Nanobody mutations against a TIGR01244 family sulfur transferase

The target was a TIGR01244 family sulfur transferase from Sphingomonadales.

Target sequence: MILKKVELDTNFHVGTQAELSDIEALKAAGFEMIINNRPDGEVDGQPTSGEIAAAAEAAGLDYAHVPITHGISPSDVKAEIEALEKAGARKTYAFCRSGTRSTMLWALAHHEQGRDIDELRAKAEAAGYSLTPINHLL

Starting nanobody, numbered sequentially along the chain: QLQLVESGGGLVQAGGSMRLSCAASGSISNLSDGWHRQAPGKQRELVAAIDDDLTLYDDSVKGRFTISRDNTKNTVYLQMNSLKVEDTAVYYCARSPKKKPGQYYWGQGTQVTVSS

Structure prediction before any mutation:
């Protein structure tokens, strides 16, 4: 199955679970960084973080695992900031099951670093995601 | 006009559990639910928020507190387990319109006191 991915920001895409077979296609499409926001073991047959990390290394992509299990906390946002700093300007694919956790975490990380919340909300909505839960952080 | 009413607060010993409820009258569509708290001498802070099945928690409560919503009762809950003295605060439920971020409808608050 082809990944369901969408550009959320310059050089930053979010979407569905990357399968091991998708990793080389991501490299060929110019991606250089993968951020995995999905905890291991959510479903049977899900690639583990270790398996995706090994596939990313073999294909020449960098990797970070910032799993979100039951909601997002400030510690999760800090970890995402570190992953985004590691990625730098490189073309990045961030995923969870559907992209929702990845989008929320991206927005919280950028907002924490001073980026305009109306811009972040507009980009998320254009990509098909709601940032409604972060209304309580404003 | 939306009104939010908290209940379930009171005195509890450290290590205990308590469940707060927030009943709403009026329209609930396009709102995000949250619980905030304010300890004496401190600023009001977010405890937890929920929209659909996506949740946010303060680090100090993640793993101990659970926010949930019963749409049929127009009620949001906060289950608080393993309570600590530092959880002592007035707890407020809040709702925020999805299209008006930074605006809140607040309840009047319910006192939670955790004794050692």
């Amino acid at each position: 199955m082809i990944l369901k991915k969408v550009e959320l920001d310059t050089n930053f895409h979010v979407g569905t679970q990357a399968e091991l077979s998708d990793i080389e296609a991501l490299k060929a499409a110019g991606f250089e960084m993968i951020i995995n926001n999905r905890p291991d073991g959510e479903v049977d047959g899900q690639p583990t973080s270790g398996e995706i990390a090994a596939a990313a290394e073999a294909a020449g992509l960098d990797y970070a695992h910032v799993p979100i299990t039951h909601g997002i906390s400030p510690s999760d946002v800090k970890a995402e900031i570190e992953a985004l700093e590691k990625a730098g300007a490189r073309k990045t694919y961030a995923f969870c099951r559907s992209g929702t956790r990845s989008t929320m975490l991206w927005a919280l990380a950028h907002h924490e670093q001073g980026r305009d919340i109306d811009e972040l909300r507009a980009k998320a909505e254009a990509a098909g995601y709601s940032l409604t839960p972060i209304n309580h952080l404003l | 006009q939306l009104q939010l009413v908290e209940s379930g607060g009171g005195l509890v010993q450290a290590g205990g559990s308590m469940r707060l409820s927030c009943a709403a009258s009026g329209s609930i569509s396009n709102l995000s639910d949250g619980w905030h708290r304010q300890a004496p001498g401190k600023q009001r802070e977010l405890v937890a928020a929920i929209d659909d099945d996506l949740t946010l928690y303060d680090d100090s409560v993640k793993g101990r507190f659970t926010i949930s919503r019963d749409n049929t009762k127009n009620t949001v809950y906060l289950q608080m387990n393993s309570l600590k003295v530092e959880d002592t605060a007035v707890y407020y439920c809040a709702r925020s319109p999805k299209k008006k971020p930074g605006q809140y409808y607040w309840g009047q608050g319910t006192q939670v006191t955790v004794s050692s």

Nothing was measured in the lab: all structures were computed, and each effect was judged from the predicted interface.

The first mutant put phenylalanine in place of Leu56, in the binder's CDR2. For predicted binding to the target, this was beneficial. Leucine had rested against target Ile72, Pro133 and Leu137. The ring kept Ile72 and Leu137, gave up Pro133 and reached Ser73 and Pro74, suggesting that a larger nonpolar side chain covered this mostly hydrophobic patch better. Elsewhere, binder Leu54 gained contact with target Ile72, while hydrogen bonds to target Asn135 and His136 were lost. This mutant became the template, the design on which further mutations were made.

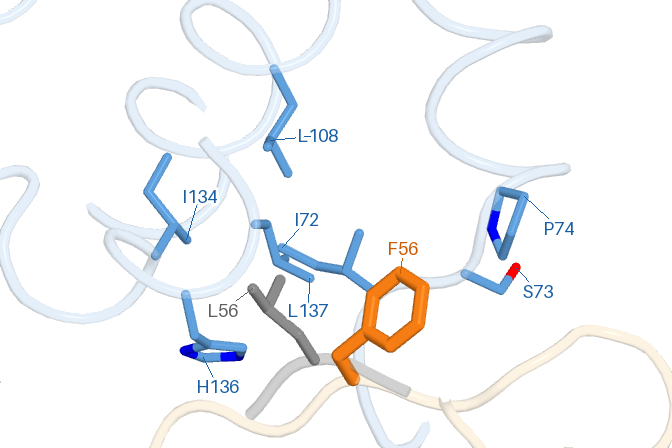
Phenylalanine (orange) in place of binder Leu56 (gray), with target residues including Ile72, Pro74 and Leu137 in blue. In every panel, a dashed line is a polar contact in that particular model; the description keeps to bonds found in a majority of the models.

With alanine in place of Tyr57 in CDR2, the binder was predicted to engage the target far less strongly than the template did. Tyrosine had lain against target His70 and Gly71 while its backbone hydrogen-bonded to that of Ile72. The mutant could not be placed reliably on the target, so the ring may have been supporting that backbone pairing.

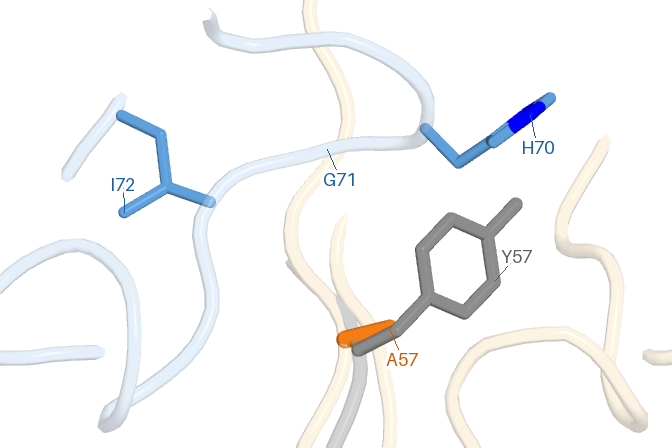
Alanine in place of binder Tyr57, beside target His70, Gly71 and Ile72.

Taken alone, threonine in place of Lys98 in CDR3 gave a mutant expected to bind about as tightly as the template. Lysine's contact with target Thr132 gave way to a glancing one with Asn135, and binder Leu54 lost touch with target Ile72. The lysine side chain apparently contributed little. The template was unchanged.

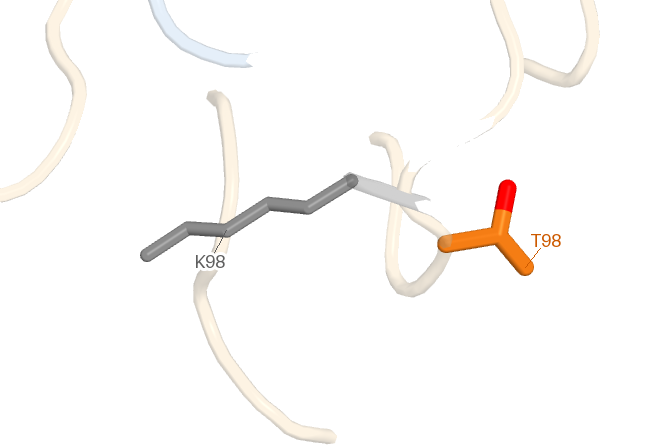
Threonine in place of binder Lys98, with the old binder laid onto the new pose and no target residue near enough to draw.

Methionine in place of Asp51 and valine in place of Phe56, both in CDR2, together greatly reduced predicted affinity. Aspartate had touched target Pro133, and phenylalanine had spanned Ile72 to Pro74 and Leu137. No dependable complex emerged. Valine may have been too short for that patch, but its effect could not be separated from that of methionine.

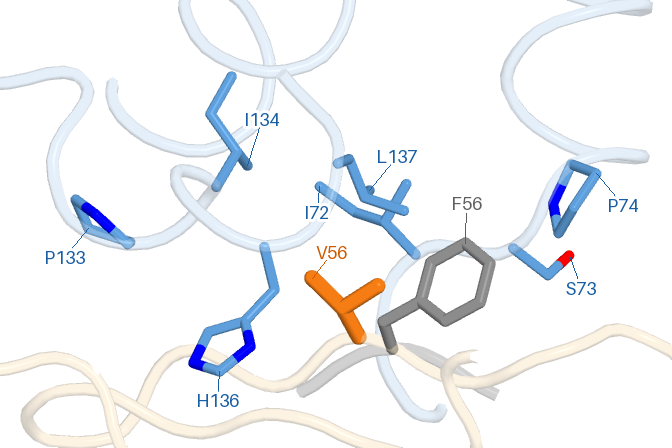
Valine in place of binder Phe56, near target Ile72, Pro74 and Leu137.

The next mutant combined valine in place of Ser32 in CDR1 with threonine in place of Asp51. For modelled binding, the pair was very harmful. In the template, serine only grazed target His136 and aspartate sat against Pro133. Both new side chains branch close to the backbone and might have crowded this area, but the mutant's placement was too uncertain to blame either.

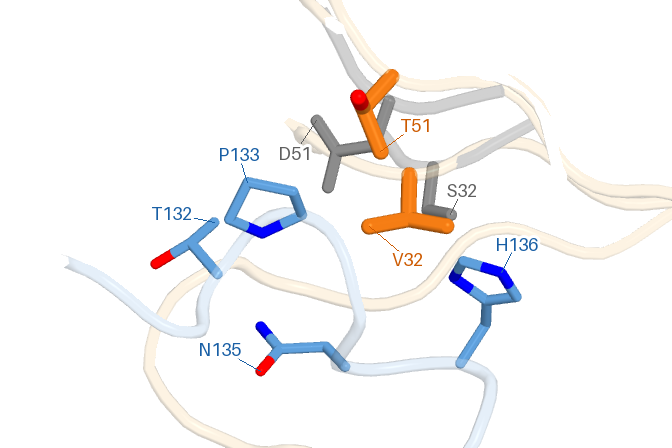
Valine in place of binder Ser32 and threonine in place of Asp51, near target Thr132, Pro133, Asn135 and His136.

With histidine in place of Phe56, the binder engaged the target far less strongly in the prediction than the template did. No credible bound arrangement was found. Histidine is aromatic but polar, and since leucine had been tolerated here, the patch around target Ile72, Pro74 and Leu137 probably needed hydrophobicity more than a ring as such.

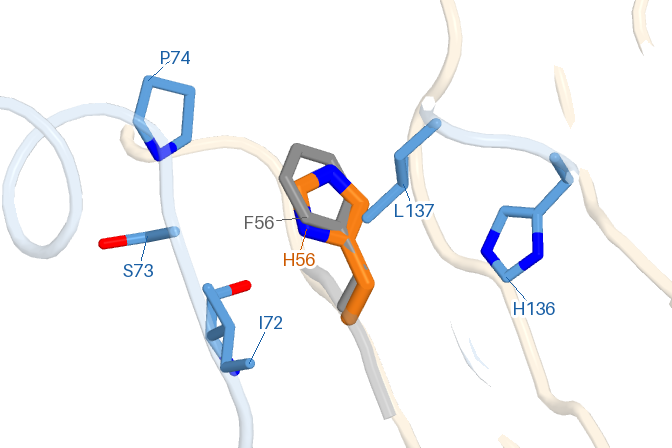
Histidine in place of binder Phe56, laid onto the template's pose near target Ile72, Pro74 and Leu137.

A mutant with isoleucine in place of Leu54 and arginine in place of Tyr57, both in CDR2, was expected to bind far less tightly than the template. Leucine had nestled against target Ile72, Met104 and Pro133, and tyrosine against His70 and Gly71. The new contacts could not be established. Exchanging a ring for a flexible, charged chain was a plausible cause, given the alanine result, although neither mutation was isolated.

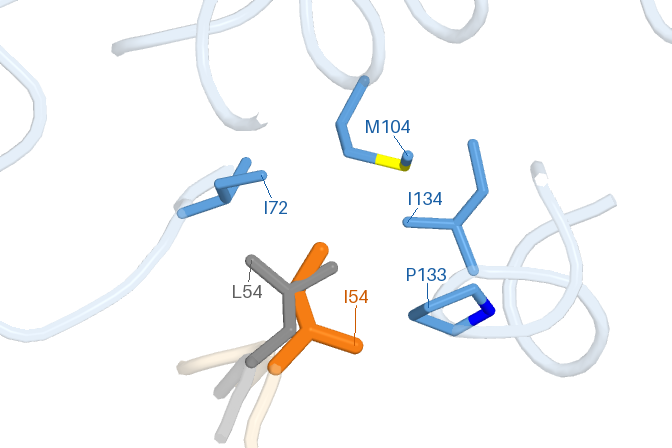
Isoleucine in place of binder Leu54, laid onto the template's pose near target Ile72, Met104 and Pro133.

Phenylalanine in place of Leu54 sharply reduced predicted affinity and left the binder without a well-defined position. The side chain remained hydrophobic, so the likelier problem was shape: the space among target Ile72, Met104 and Pro133 may have been too tight for a rigid ring.

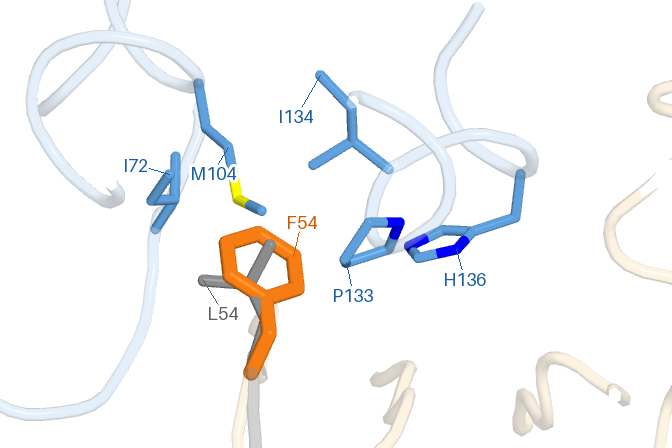
Phenylalanine in place of binder Leu54, with target Ile72, Met104 and Pro133.

Aspartate in place of Leu54 was paired with lysine in place of the binder's Tyr104, in CDR3. For predicted binding, this was severely harmful, and no trustworthy complex resulted. A carboxylate would be costly to bury among leucine's nonpolar neighbours. The tyrosine had only brushed target His136, but its replacement could also have contributed.

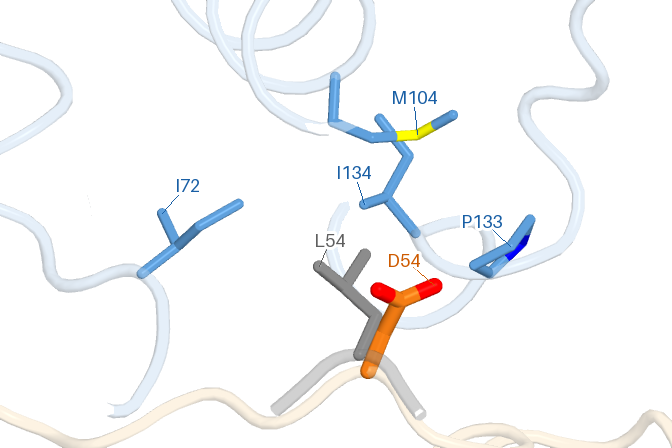
Aspartate in place of binder Leu54, laid onto the template's pose beside target Ile72, Met104 and Pro133.

With isoleucine in place of Thr55 in CDR2, the binder was computed to engage the target much less strongly than the template did. Threonine's contact had been a backbone hydrogen bond with target Ile72, which isoleucine could in principle also make. Yet the mutant had no reliable placement, a result the contacts did not explain.

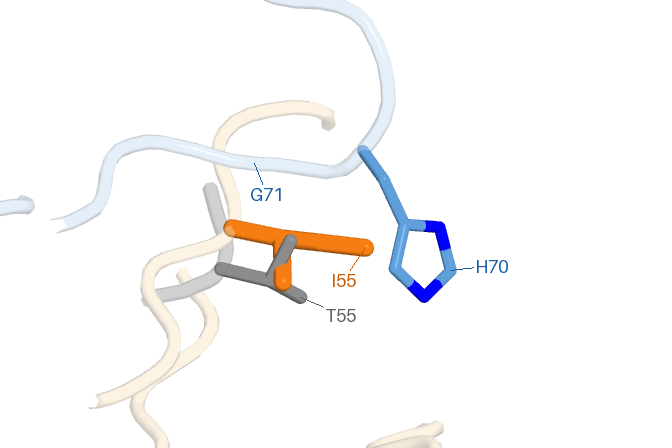
Isoleucine in place of binder Thr55, next to target His70 and Gly71.

A mutant carrying arginine in place of Ser32 and lysine in place of Tyr57 was expected to bind much less tightly than the template. Long, positive side chains replaced both a small residue near target His136 and the ring against His70 and Gly71. The binding geometry was unresolved. Loss of the ring again fitted the outcome, though arginine's share was unknown.

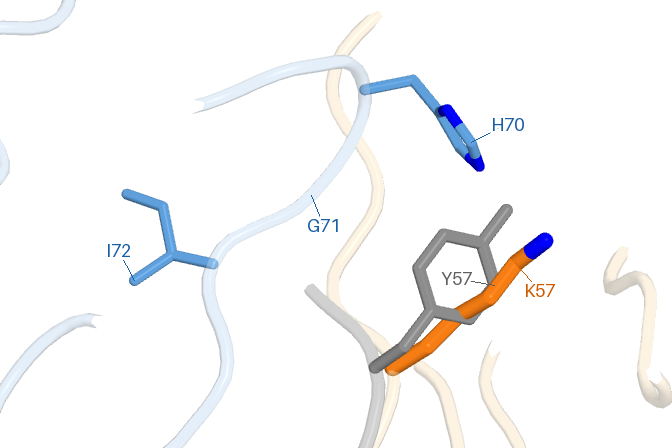
Lysine in place of binder Tyr57, with target His70, Gly71 and Ile72.

Glutamate in place of Lys98 was roughly neutral with respect to predicted affinity. It kept the contact with target Thr132 and added a backbone hydrogen bond to Asn135, but lay near the like charge of target Glu125. Binder Ser32, Pro97 and Pro101 gained contacts, while Leu54 lost target Ile72. These changes may have offset one another, and the template stayed as it was.

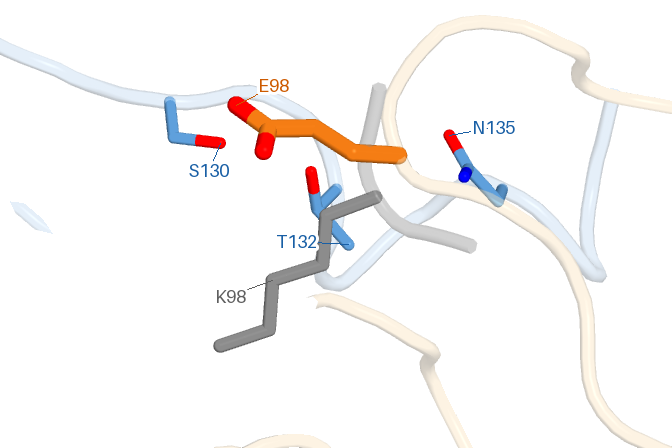
Glutamate in place of binder Lys98, with the old binder laid onto the new pose near target Ser130, Thr132 and Asn135.

Histidine in place of Asp51 was beneficial for modelled binding. Aspartate had touched only target Pro133, whereas histidine lay against Thr132 as well, although binder Leu54 lost contact with target Ile72. A flat, largely uncharged ring probably suited this threonine and proline surface better than a carboxylate. The mutant, carrying His51 and Phe56, became the template.

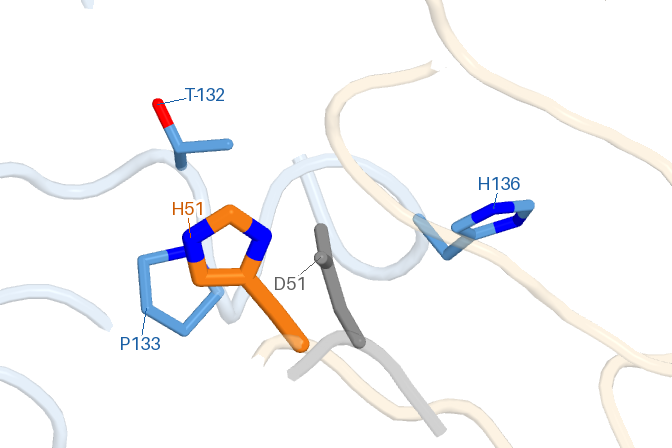
Histidine in place of binder Asp51, beside target Thr132, Pro133 and His136.

With isoleucine in place of Leu54 and valine in place of Tyr57, the binder was predicted to engage the target less strongly than the template did. Isoleucine preserved the contacts with target Met104 and Pro133. Valine kept the backbone bond to Ile72 but no longer reached His70. Binder Lys62 gained a hold on target Ser73, while binder Ser32, Gly34 and His36 lost their hydrogen bonds to target His136. The missing ring may have let the binder shift, though the two mutations were not separated.

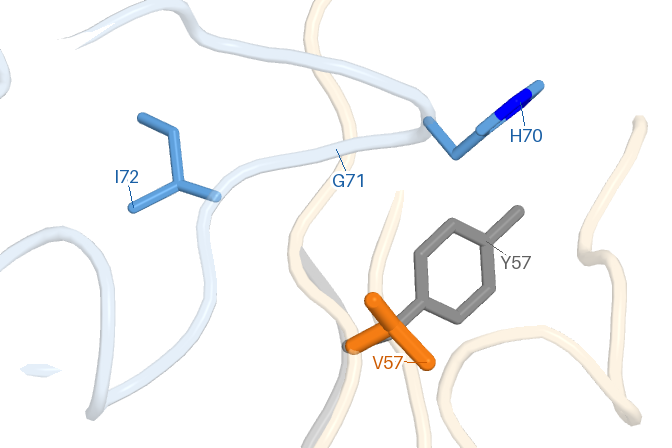
Valine in place of binder Tyr57, near target His70, Gly71 and Ile72.

A mutant with isoleucine in place of Leu54 and glutamate in place of Lys98 was expected to bind more tightly than the template. Isoleucine kept target Pro133 and exchanged Met104 for Thr100. Where lysine had skimmed target Asn135, glutamate made a backbone hydrogen bond to it and touched Thr132, as did binder Ser32. Glutamate alone had been neutral, but on an earlier template, so the gain could be assigned only to the pair. Both mutations were carried forward.

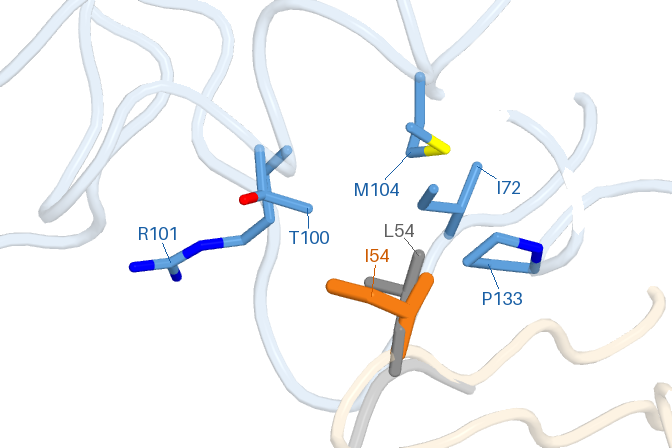
Isoleucine in place of binder Leu54, with target Ile72, Thr100, Met104 and Pro133.

Phenylalanine in place of Tyr57, together with threonine in place of Gly102 in CDR3, enhanced predicted affinity. Phenylalanine retained the contact with target His70 and the backbone bond to Ile72, so the hydroxyl appeared dispensable. Glycine had lightly touched target Asn135, and threonine made no consistent contact. Nearby, the backbone of binder Lys99 gained hydrogen bonds to target Thr132 and Asn135, and binder Ser32 also bonded to Asn135. In exchange, binder Pro97 lost its bond to Asn135, and Ser32 and Glu98 left Thr132. Threonine may have reshaped the loop, but neither mutation was tested alone. Both were kept.

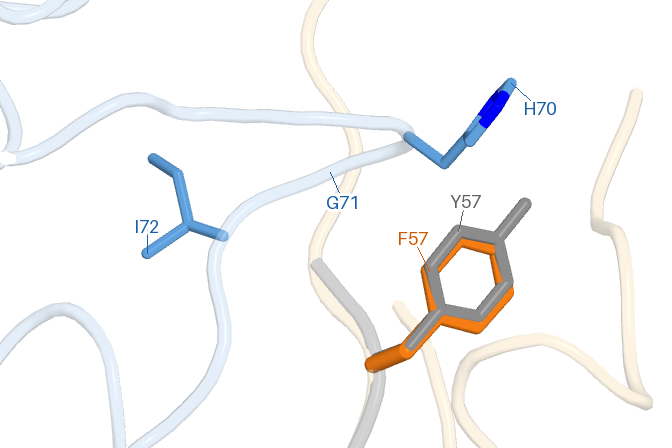
Phenylalanine in place of binder Tyr57, beside target His70, Gly71 and Ile72.

That mutant was the best design overall and was predicted to bind far better than the start. It carried His51, Ile54, Phe56, Phe57, Glu98 and Thr102.

Final sequence: QLQLVESGGGLVQAGGSMRLSCAASGSISNLSDGWHRQAPGKQRELVAAIHDDITFFDDSVKGRFTISRDNTKNTVYLQMNSLKVEDTAVYYCARSPEKKPTQYYWGQGTQVTVSS

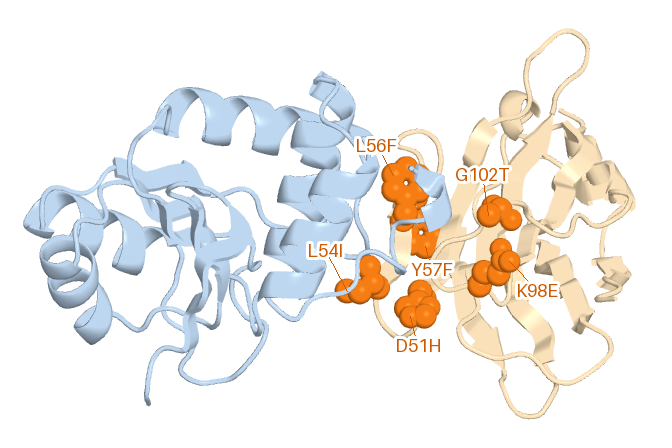
The whole final complex, with the target pale blue, the binder pale orange and side chains that differ from the start as orange spheres.

The predictions favored an interface built on CDR2, with the backbone of binder positions 55 and 57 paired to target Ile72. They preferred a large hydrophobic side chain at 56 against target Ile72, Pro74 and Leu137, an aromatic ring at 57 against His70, leucine or isoleucine at 54 against Pro133, and histidine at 51 over Thr132 and Pro133. Around this core, binder Ser32, Gly34, His36 and Tyr104 held target His136, while framework Asp59 bonded to target Ser73 and Ser75 and framework Lys62 formed a salt bridge with target Asp76. The framework positions were never varied, and position 98 tolerated either charge or none.

The predictions strongly disfavored phenylalanine at 54, isoleucine in place of Thr55, histidine at 56 and alanine at 57, each tested alone. Every mutant without an aromatic ring at 57 fared worse. Valine or arginine at 32, methionine or threonine at 51, aspartate at 54, valine at 56 and lysine at 104 appeared only in unfavorable pairs, so the case against each of them was less certain.